A helical minibinder against molybdopterin-guanine dinucleotide biosynthesis protein B

The starting design was an 86-residue minibinder that laid its first and third helices against a surface made mostly of loops on molybdopterin-guanine dinucleotide biosynthesis protein B from Sutterellaceae. All structures and binding changes described here were predicted by computation, and none was observed in an experiment.

Target sequence: MLVVGFTGHSGSGKTTLIEKVLEALISRDRKVSAIKSSHHGTDIDVPGKDSYRFRQAGAQEVVLVSDQRWALMRETEEPVSLKEILSRLSPVDIVLVEGYKSEENIPHILVHRKDAGLQAPVLTSSVVAVATDDDSLALPEGIAKLDVNNPVAVANFVVSLKANRDHL

Starting binder sequence: GLSGAELSERSETRRKYDEDELQDQIDEAHDRKMEQLKEAEENGDSEAEKEAIRQAFKAEVYAKLAQLRALGADELVRYTLVYHGL

The predicted pose of the binder on its target:
Amino acid sequence: MLVVGFTGHSGSGKTTLIEKVLEALISRDRKVSAIKSSHHGTDIDVPGKDSYRFRQAGAQEVVLVSDQRWALMRETEEPVSLKEILSRLSPVDIVLVEGYKSEENIPHILVHRKDAGLQAPVLTSSVVAVATDDDSLALPEGIAKLDVNNPVAVANFVVSLKANRDHL
Amino acid sequence: GLSGAELSERSETRRKYDEDELQDQIDEAHDRKMEQLKEAEENGDSEAEKEAIRQAFKAEVYAKLAQLRALGADELVRYTLVYHGL
Repeated sequence: MLVVGFTGHSGSGKTTLIEKVLEALISRDRKVSAIKSSHHGTDIDVPGKDSYRFRQAGAQEVVLVSDQRWALMRETEEPVSLKEILSRLSPVDIVLVEGYKSEENIPHILVHRKDAGLQAPVLTSSVVAVATDDDSLALPEGIAKLDVNNPVAVANFVVSLKANRDHL
Repeated sequence: GLSGAELSERSETRRKYDEDELQDQIDEAHDRKMEQLKEAEENGDSEAEKEAIRQAFKAEVYAKLAQLRALGADELVRYTLVYHGL
């Protein structure tokens, strides 16, 4: 199983790129799941709905079930590690992660768009590629430069990465 | 009880979460600054008003950088200062 993170400045279009990369991987018969980490006051349920009412009443877990899908919401007192979340997923070929940017045990693709107000992209040790619209951007040896406007090329790069489940 | 290994994992998970949250807050502050400056330009606001927006951004970022330093993330602080031209 391959786990790949996407990082970058909030205005860089990370979510849109991840969505398009996911579509490209699915079209190539890959099983793909996605993880998005969100911070501060994020509720995934809607006020007034039954799931929200059950959670507000103090349910530790709320499960919604339909003919097409199901969802589990679990209350936590502490942050949940990427390792723990991955252990709960059904087996798939690829997991795409938005967030968990300090996680050192997975490769990250840094999403970058040219902006006159910023000096240079921040490269952590986990960054293996930069998906960018800046042809002039110079990158260190060992970091791939990808076209952020070409999700198929980004998906090709993702498929080229080694499976890394054992490193988690 | 948690074992010593489990306590160490929880502490490291908490630290990584806090670092990520502070970085996200800095990104959000930058986006607010850019939006406020855009609105100020469209409204014909003075350079003093625009400078006040920039100073508010700097103050917020420096407060977040102090929290990152407290977490031991000195290299990240250095990179953030360079990235924002501070």

Helix 1 supplied most of the interface. Near its beginning, binder Glu9 and Arg14 formed salt bridges with target Lys83 and Glu78, while binder Thr13 and Tyr17 rested against target Pro79. Further along, binder Asp20 hydrogen-bonded to the target loop at Lys101 and Ser102, and binder Asp24 and Asp27 both paired with that lysine. Binder Glu21 lay against target His39, and binder His30 and Asp31 reached target His9. Helix 3 added a smaller, more hydrophobic patch, where binder Tyr79, Tyr83 and His84 met the target stretch from Leu118 to Val122.

Each round made one or two substitutions in the best design so far, called the reference, and was judged against it.

1. The pair D20N and Y83F came out behind the starting design in the prediction. Binder Asp20 had hydrogen-bonded to the backbone of target Lys101 and Ser102 and to the serine side chain, while binder Tyr83 had rested on target Leu118, Ala120 and Pro121. The substitutions removed a charge from one patch and a hydroxyl from the other. The variant could not be placed reliably on the target, and this round alone could not divide the blame.

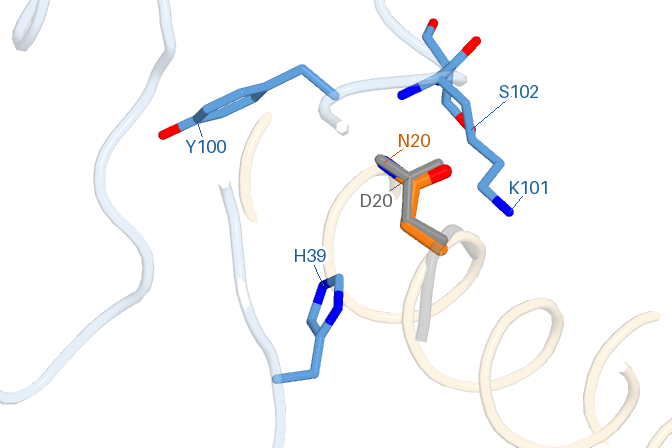
D20N with the variant overlaid on the earlier pose, showing the old side chain in gray, the new one in orange, and target His39, Tyr100, Lys101 and Ser102 in blue. Only one of the repeated predictions is pictured each time, with dashes for its possible hydrogen bonds; the text goes by what most predictions agree on, which may be fewer bonds.

2. E21K, on its own, was expected to reduce affinity sharply. Binder Glu21 had leaned on target His39, and the lysine variant had no dependable binding geometry. Reversing a charge beside the aspartates that held target Lys101 might have disturbed the local electrostatics in this sequence, but there were no new contacts against which to check that idea.

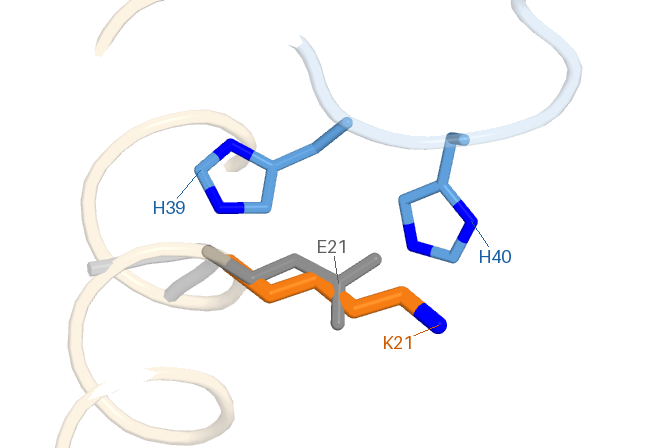
E21K overlaid on the earlier pose, beside target His39 and His40.

3. Together, E19D and Q23R were far inferior by the score. Binder Glu19 had only grazed target Ser102, whereas binder Gln23 had lain against target Lys101. An arginine next to that lysine could plausibly have been repelled, and aspartate generally supports a helix less well than glutamate. With the modelled complex uncertain, neither effect could be singled out.

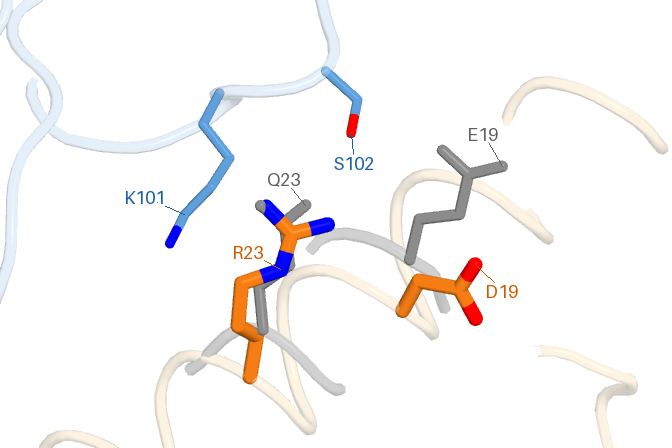
Q23R and E19D with target Lys101 and Ser102.

4. With E21I, the design was expected to be a much weaker binder. A short, branched hydrocarbon replaced the flexible glutamate that had met target His39, and no trustworthy arrangement of the two chains emerged. Isoleucine may have had the wrong reach or shape for the histidine ring. The starting design remained the reference.

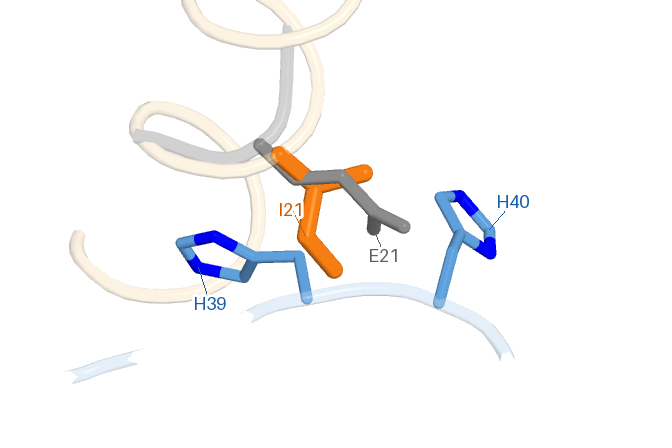
E21I superimposed on the earlier pose, near target His39 and His40.

5. Combining E21K with Y79Q put the design ahead in the prediction, and it became the reference. Binder Lys21 lay against target His39 as the glutamate had, and binder Gln79 took over the tyrosine's contact with target Val122. Because E21K alone had fared so badly in round 2, Y79Q evidently made the difference, at least alongside Lys21. A slimmer, polar side chain may have suited the edge of this loop better than a ring, although the unchanged contact partners did not explain the reversal.

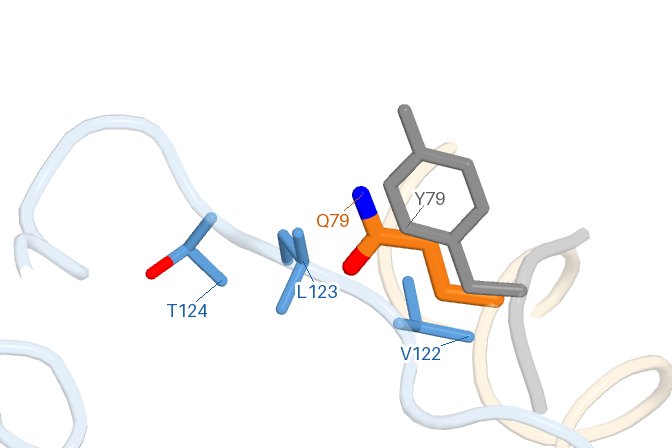
Y79Q with target Val122, Leu123 and Thr124.

6. V82M left predicted affinity essentially unchanged and was not kept. Valine and methionine both touched target Val122, so the longer hydrophobic side chain found no additional partner and apparently offered nothing extra.

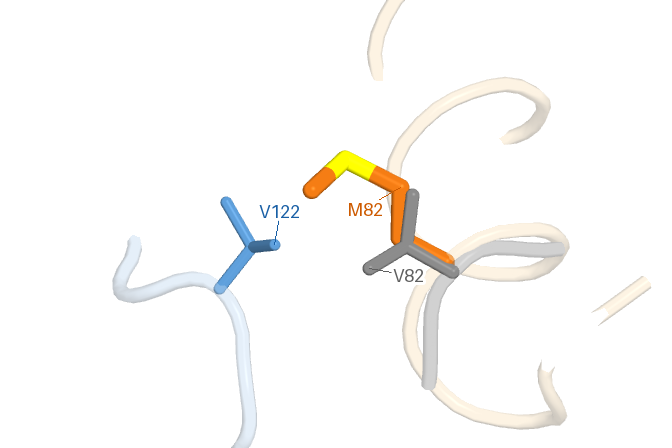
V82M next to target Val122.

7. The variant carrying T13I and H84R fell far behind in the prediction. Binder Thr13 had sat against target Pro79 and Ser81, and binder His84 against target Leu118. Isoleucine removed a hydroxyl near a serine, while arginine brought a charge toward a leucine. Either could have been costly, but the variant's placement was too uncertain to say which.

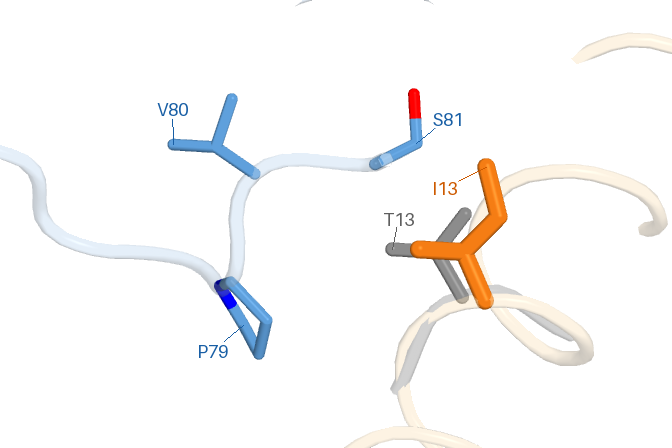
T13I overlaid on the earlier pose, with target Pro79, Val80 and Ser81.

8. D27P with V82A was expected to reduce affinity. Binder Pro27 still touched target His9 but gave up the salt bridge to Lys101, and binder Ala82 no longer reached target Val122, only brushing Gln119. Hydrogen bonds also disappeared elsewhere, from binder His30, Asp31 and Tyr83 to target Ala116, Ser10 and Gln119, respectively. Proline lacks the backbone NH that a helix needs, so a distorted helix 1 could have contributed to these scattered losses, though its effect was not separated from that of the alanine.

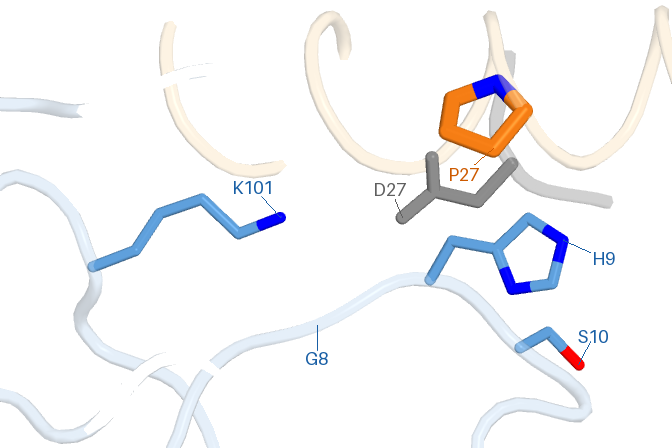
D27P among target Gly8, His9, Ser10 and Lys101.

9. Introducing D20R and D27N gave a design that was greatly inferior by the score. Both binder aspartates had engaged target Lys101, Asp20 through the lysine's backbone and Asp27 through its charged tip. The variant lost both negative charges and placed a bulky cation near that lysine. This was a likely source of trouble, although no reliable complex was available to confirm it.

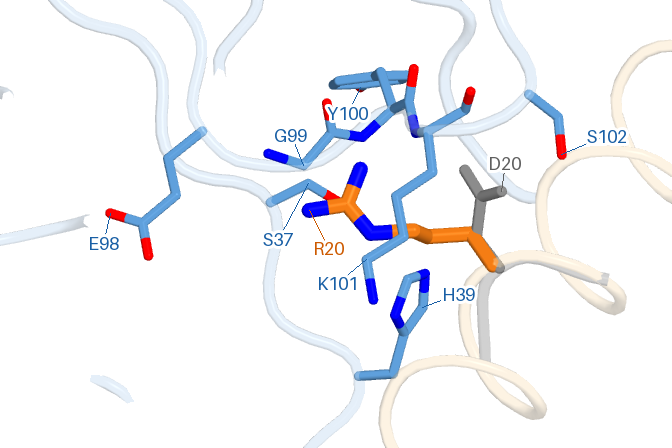
D20R superimposed on the earlier pose, with target Ser37, His39 and the stretch from Glu98 to Ser102.

10. E9L and D27R were predicted to make a far weaker binder. In the reference, binder Glu9 only skimmed target Lys83, while binder Asp27 touched target His9 and paired with Lys101. The charge reversal at position 27 was therefore the more natural suspect, but it was never tested alone, and the variant did not settle into a credible orientation.

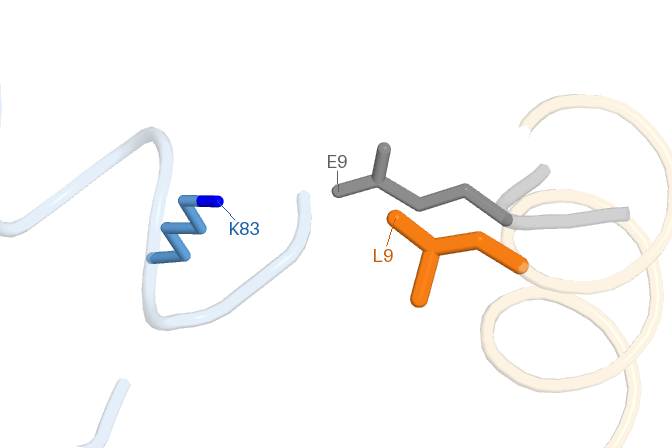
E9L overlaid on the earlier pose, near target Lys83.

11. E28D came out about level with the reference in the prediction and was set aside. Binder Glu28 had hydrogen-bonded to target His40, whereas the shorter aspartate made only glancing contact with His40 and Ser10. That hydrogen bond seemed to be worth little, as is often the case where water can stand in for a partner.

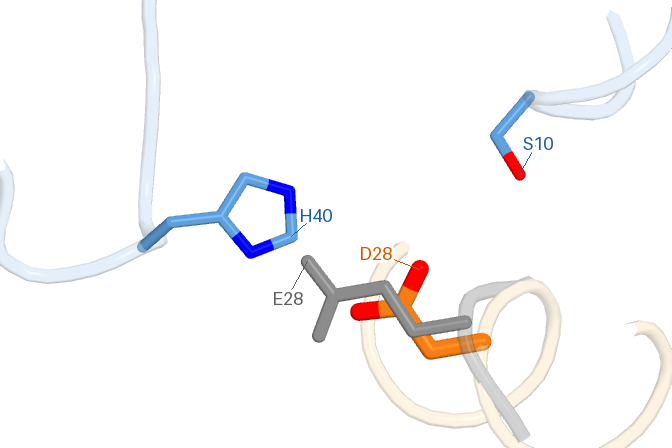
E28D with target Ser10 and His40.

12. D20N, this time alone, was inferior by the score. Binder Asn20 kept the aspartate's contacts with target Tyr100 and Lys101, along with the hydrogen bonds to Lys101 and Ser102, so no missing contact accounted for the decline. Charge was the probable explanation, since a carboxylate generally accepts stronger hydrogen bonds from backbone NH groups than a neutral amide does, and it would also complement the nearby lysine.

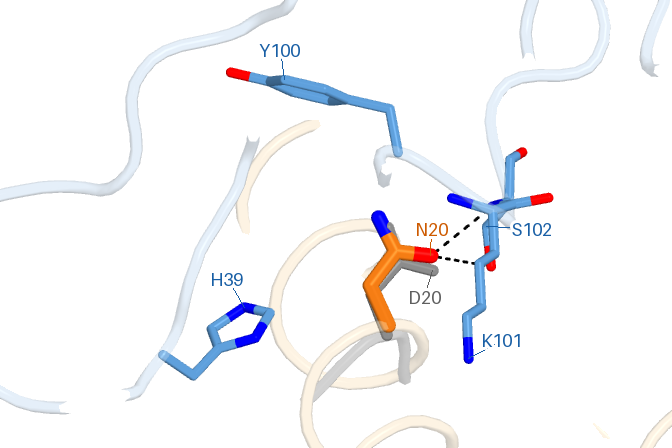
D20N beside target His39, Tyr100, Lys101 and Ser102.

13. Pairing R14Y with E28Q was expected to reduce affinity. Binder Tyr14 retained the arginine's contact with target Pro79 and added packing and a hydrogen bond with Glu78. Binder Gln28 preserved the hydrogen bond to target His40 and also lay against it. Elsewhere, binder Glu9 gained a salt bridge to target Lys83, and binder Tyr83 reached target Val122. These richer contacts did not explain the result, although losing a positive charge near target Glu78 may have mattered. The round 5 design stayed as the reference.

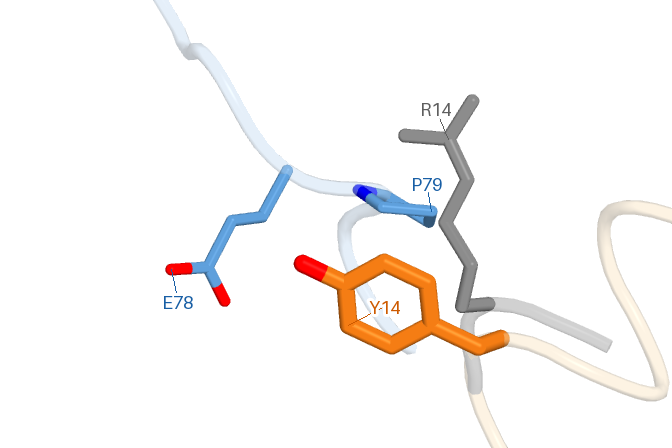
R14Y with target Glu78 and Pro79.

14. E19I together with K21Y was superior by the score, and both were carried forward. Binder Tyr21 lay against target His39 and His40, where the lysine had met only His39. Binder Ile19 gave up the glutamate's hydrogen bond to target Ser102 and scarcely reached that residue. Meanwhile, binder Tyr83 added packing against target Gln119 and Val122, and binder Gln23 lost touch with target Lys101. An aromatic ring against the histidines was an appealing explanation, but the two substitutions were not tested separately.

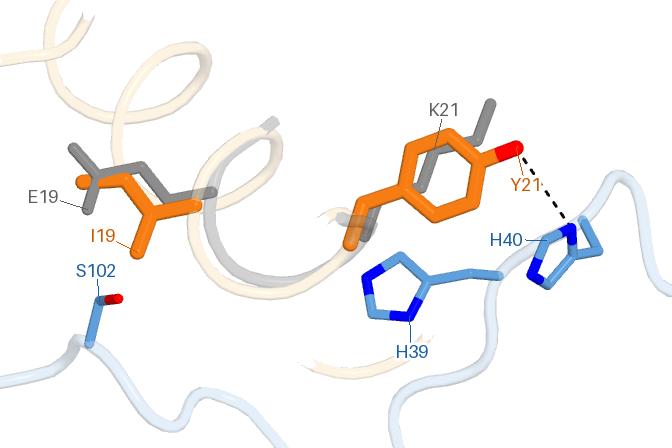
K21Y and E19I with target His39, His40 and Ser102.

15. Y83Q was expected to enhance affinity greatly, and the variant became the reference. Binder Gln83 kept the contacts with target Leu118, Ala120 and Val122 and the main-chain hydrogen bond with Gln119. It shed the ring's packing against Gln119 and Pro121 but formed a new hydrogen bond to the backbone of Ala120. Binder Gln79 now also lay against target Leu123, while binder Tyr21 and His84 drew away from target His40 and Leu118. The gain probably arose because a slender amide could satisfy loop backbone that the tyrosine had merely covered.

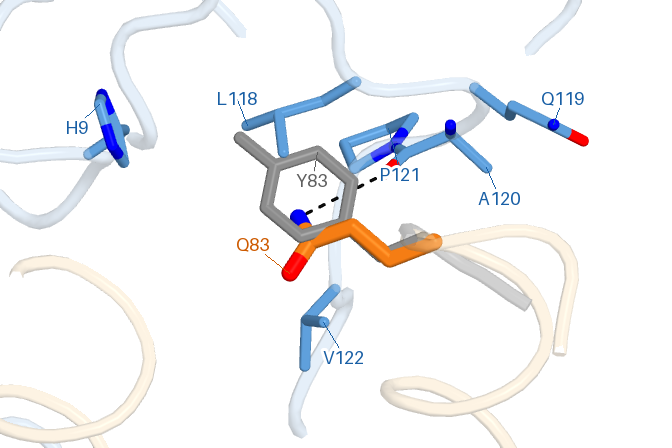
Y83Q with target His9 and the stretch from Leu118 to Val122.

The round 15 design was the best of the series and came out far ahead of the start in the prediction, with a confidently modelled interface. It carried E19I, E21Y, Y79Q and Y83Q, position 21 having passed through lysine on the way.

Final binder sequence: GLSGAELSERSETRRKYDIDYLQDQIDEAHDRKMEQLKEAEENGDSEAEKEAIRQAFKAEVYAKLAQLRALGADELVRQTLVQHGL

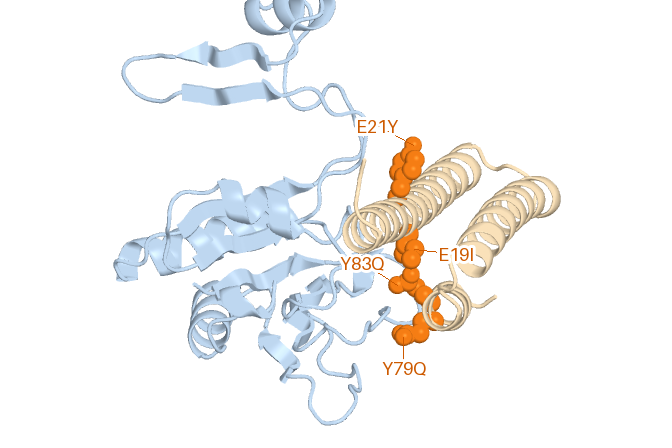
The whole final complex, with the target in pale blue, the binder in pale orange and the side chains that differ from the start as orange spheres.

Against this target, the predictions favored an acidic face on helix 1, with binder Asp20 holding the backbone of target Lys101 and Ser102, and binder Asp24 and Asp27 pairing with the lysine. The evidence was clearest at position 20, where even asparagine fell short. On either side, binder Thr13, Arg14 and Tyr17 covered target Pro79, binder Lys16 paired with target Glu103, and binder His30 and Asp31 met target His9, though none of these was varied alone. Binder position 21, against target His39, depended on context: tyrosine served in the best design, isoleucine did poorly, and lysine was tolerated only with Y79Q.

On helix 3, the predictions preferred glutamine to tyrosine at positions 79 and 83, where the final design hydrogen-bonded to the backbone of target Leu123 and Ala120 while still touching the loop's hydrophobic side chains. They were indifferent to a shorter acid at position 28 or a longer hydrophobic residue at position 82. They disfavored variants that removed negative charge or added arginine around target Lys101, or that put proline in helix 1, and they did not reward extra contacts for their own sake.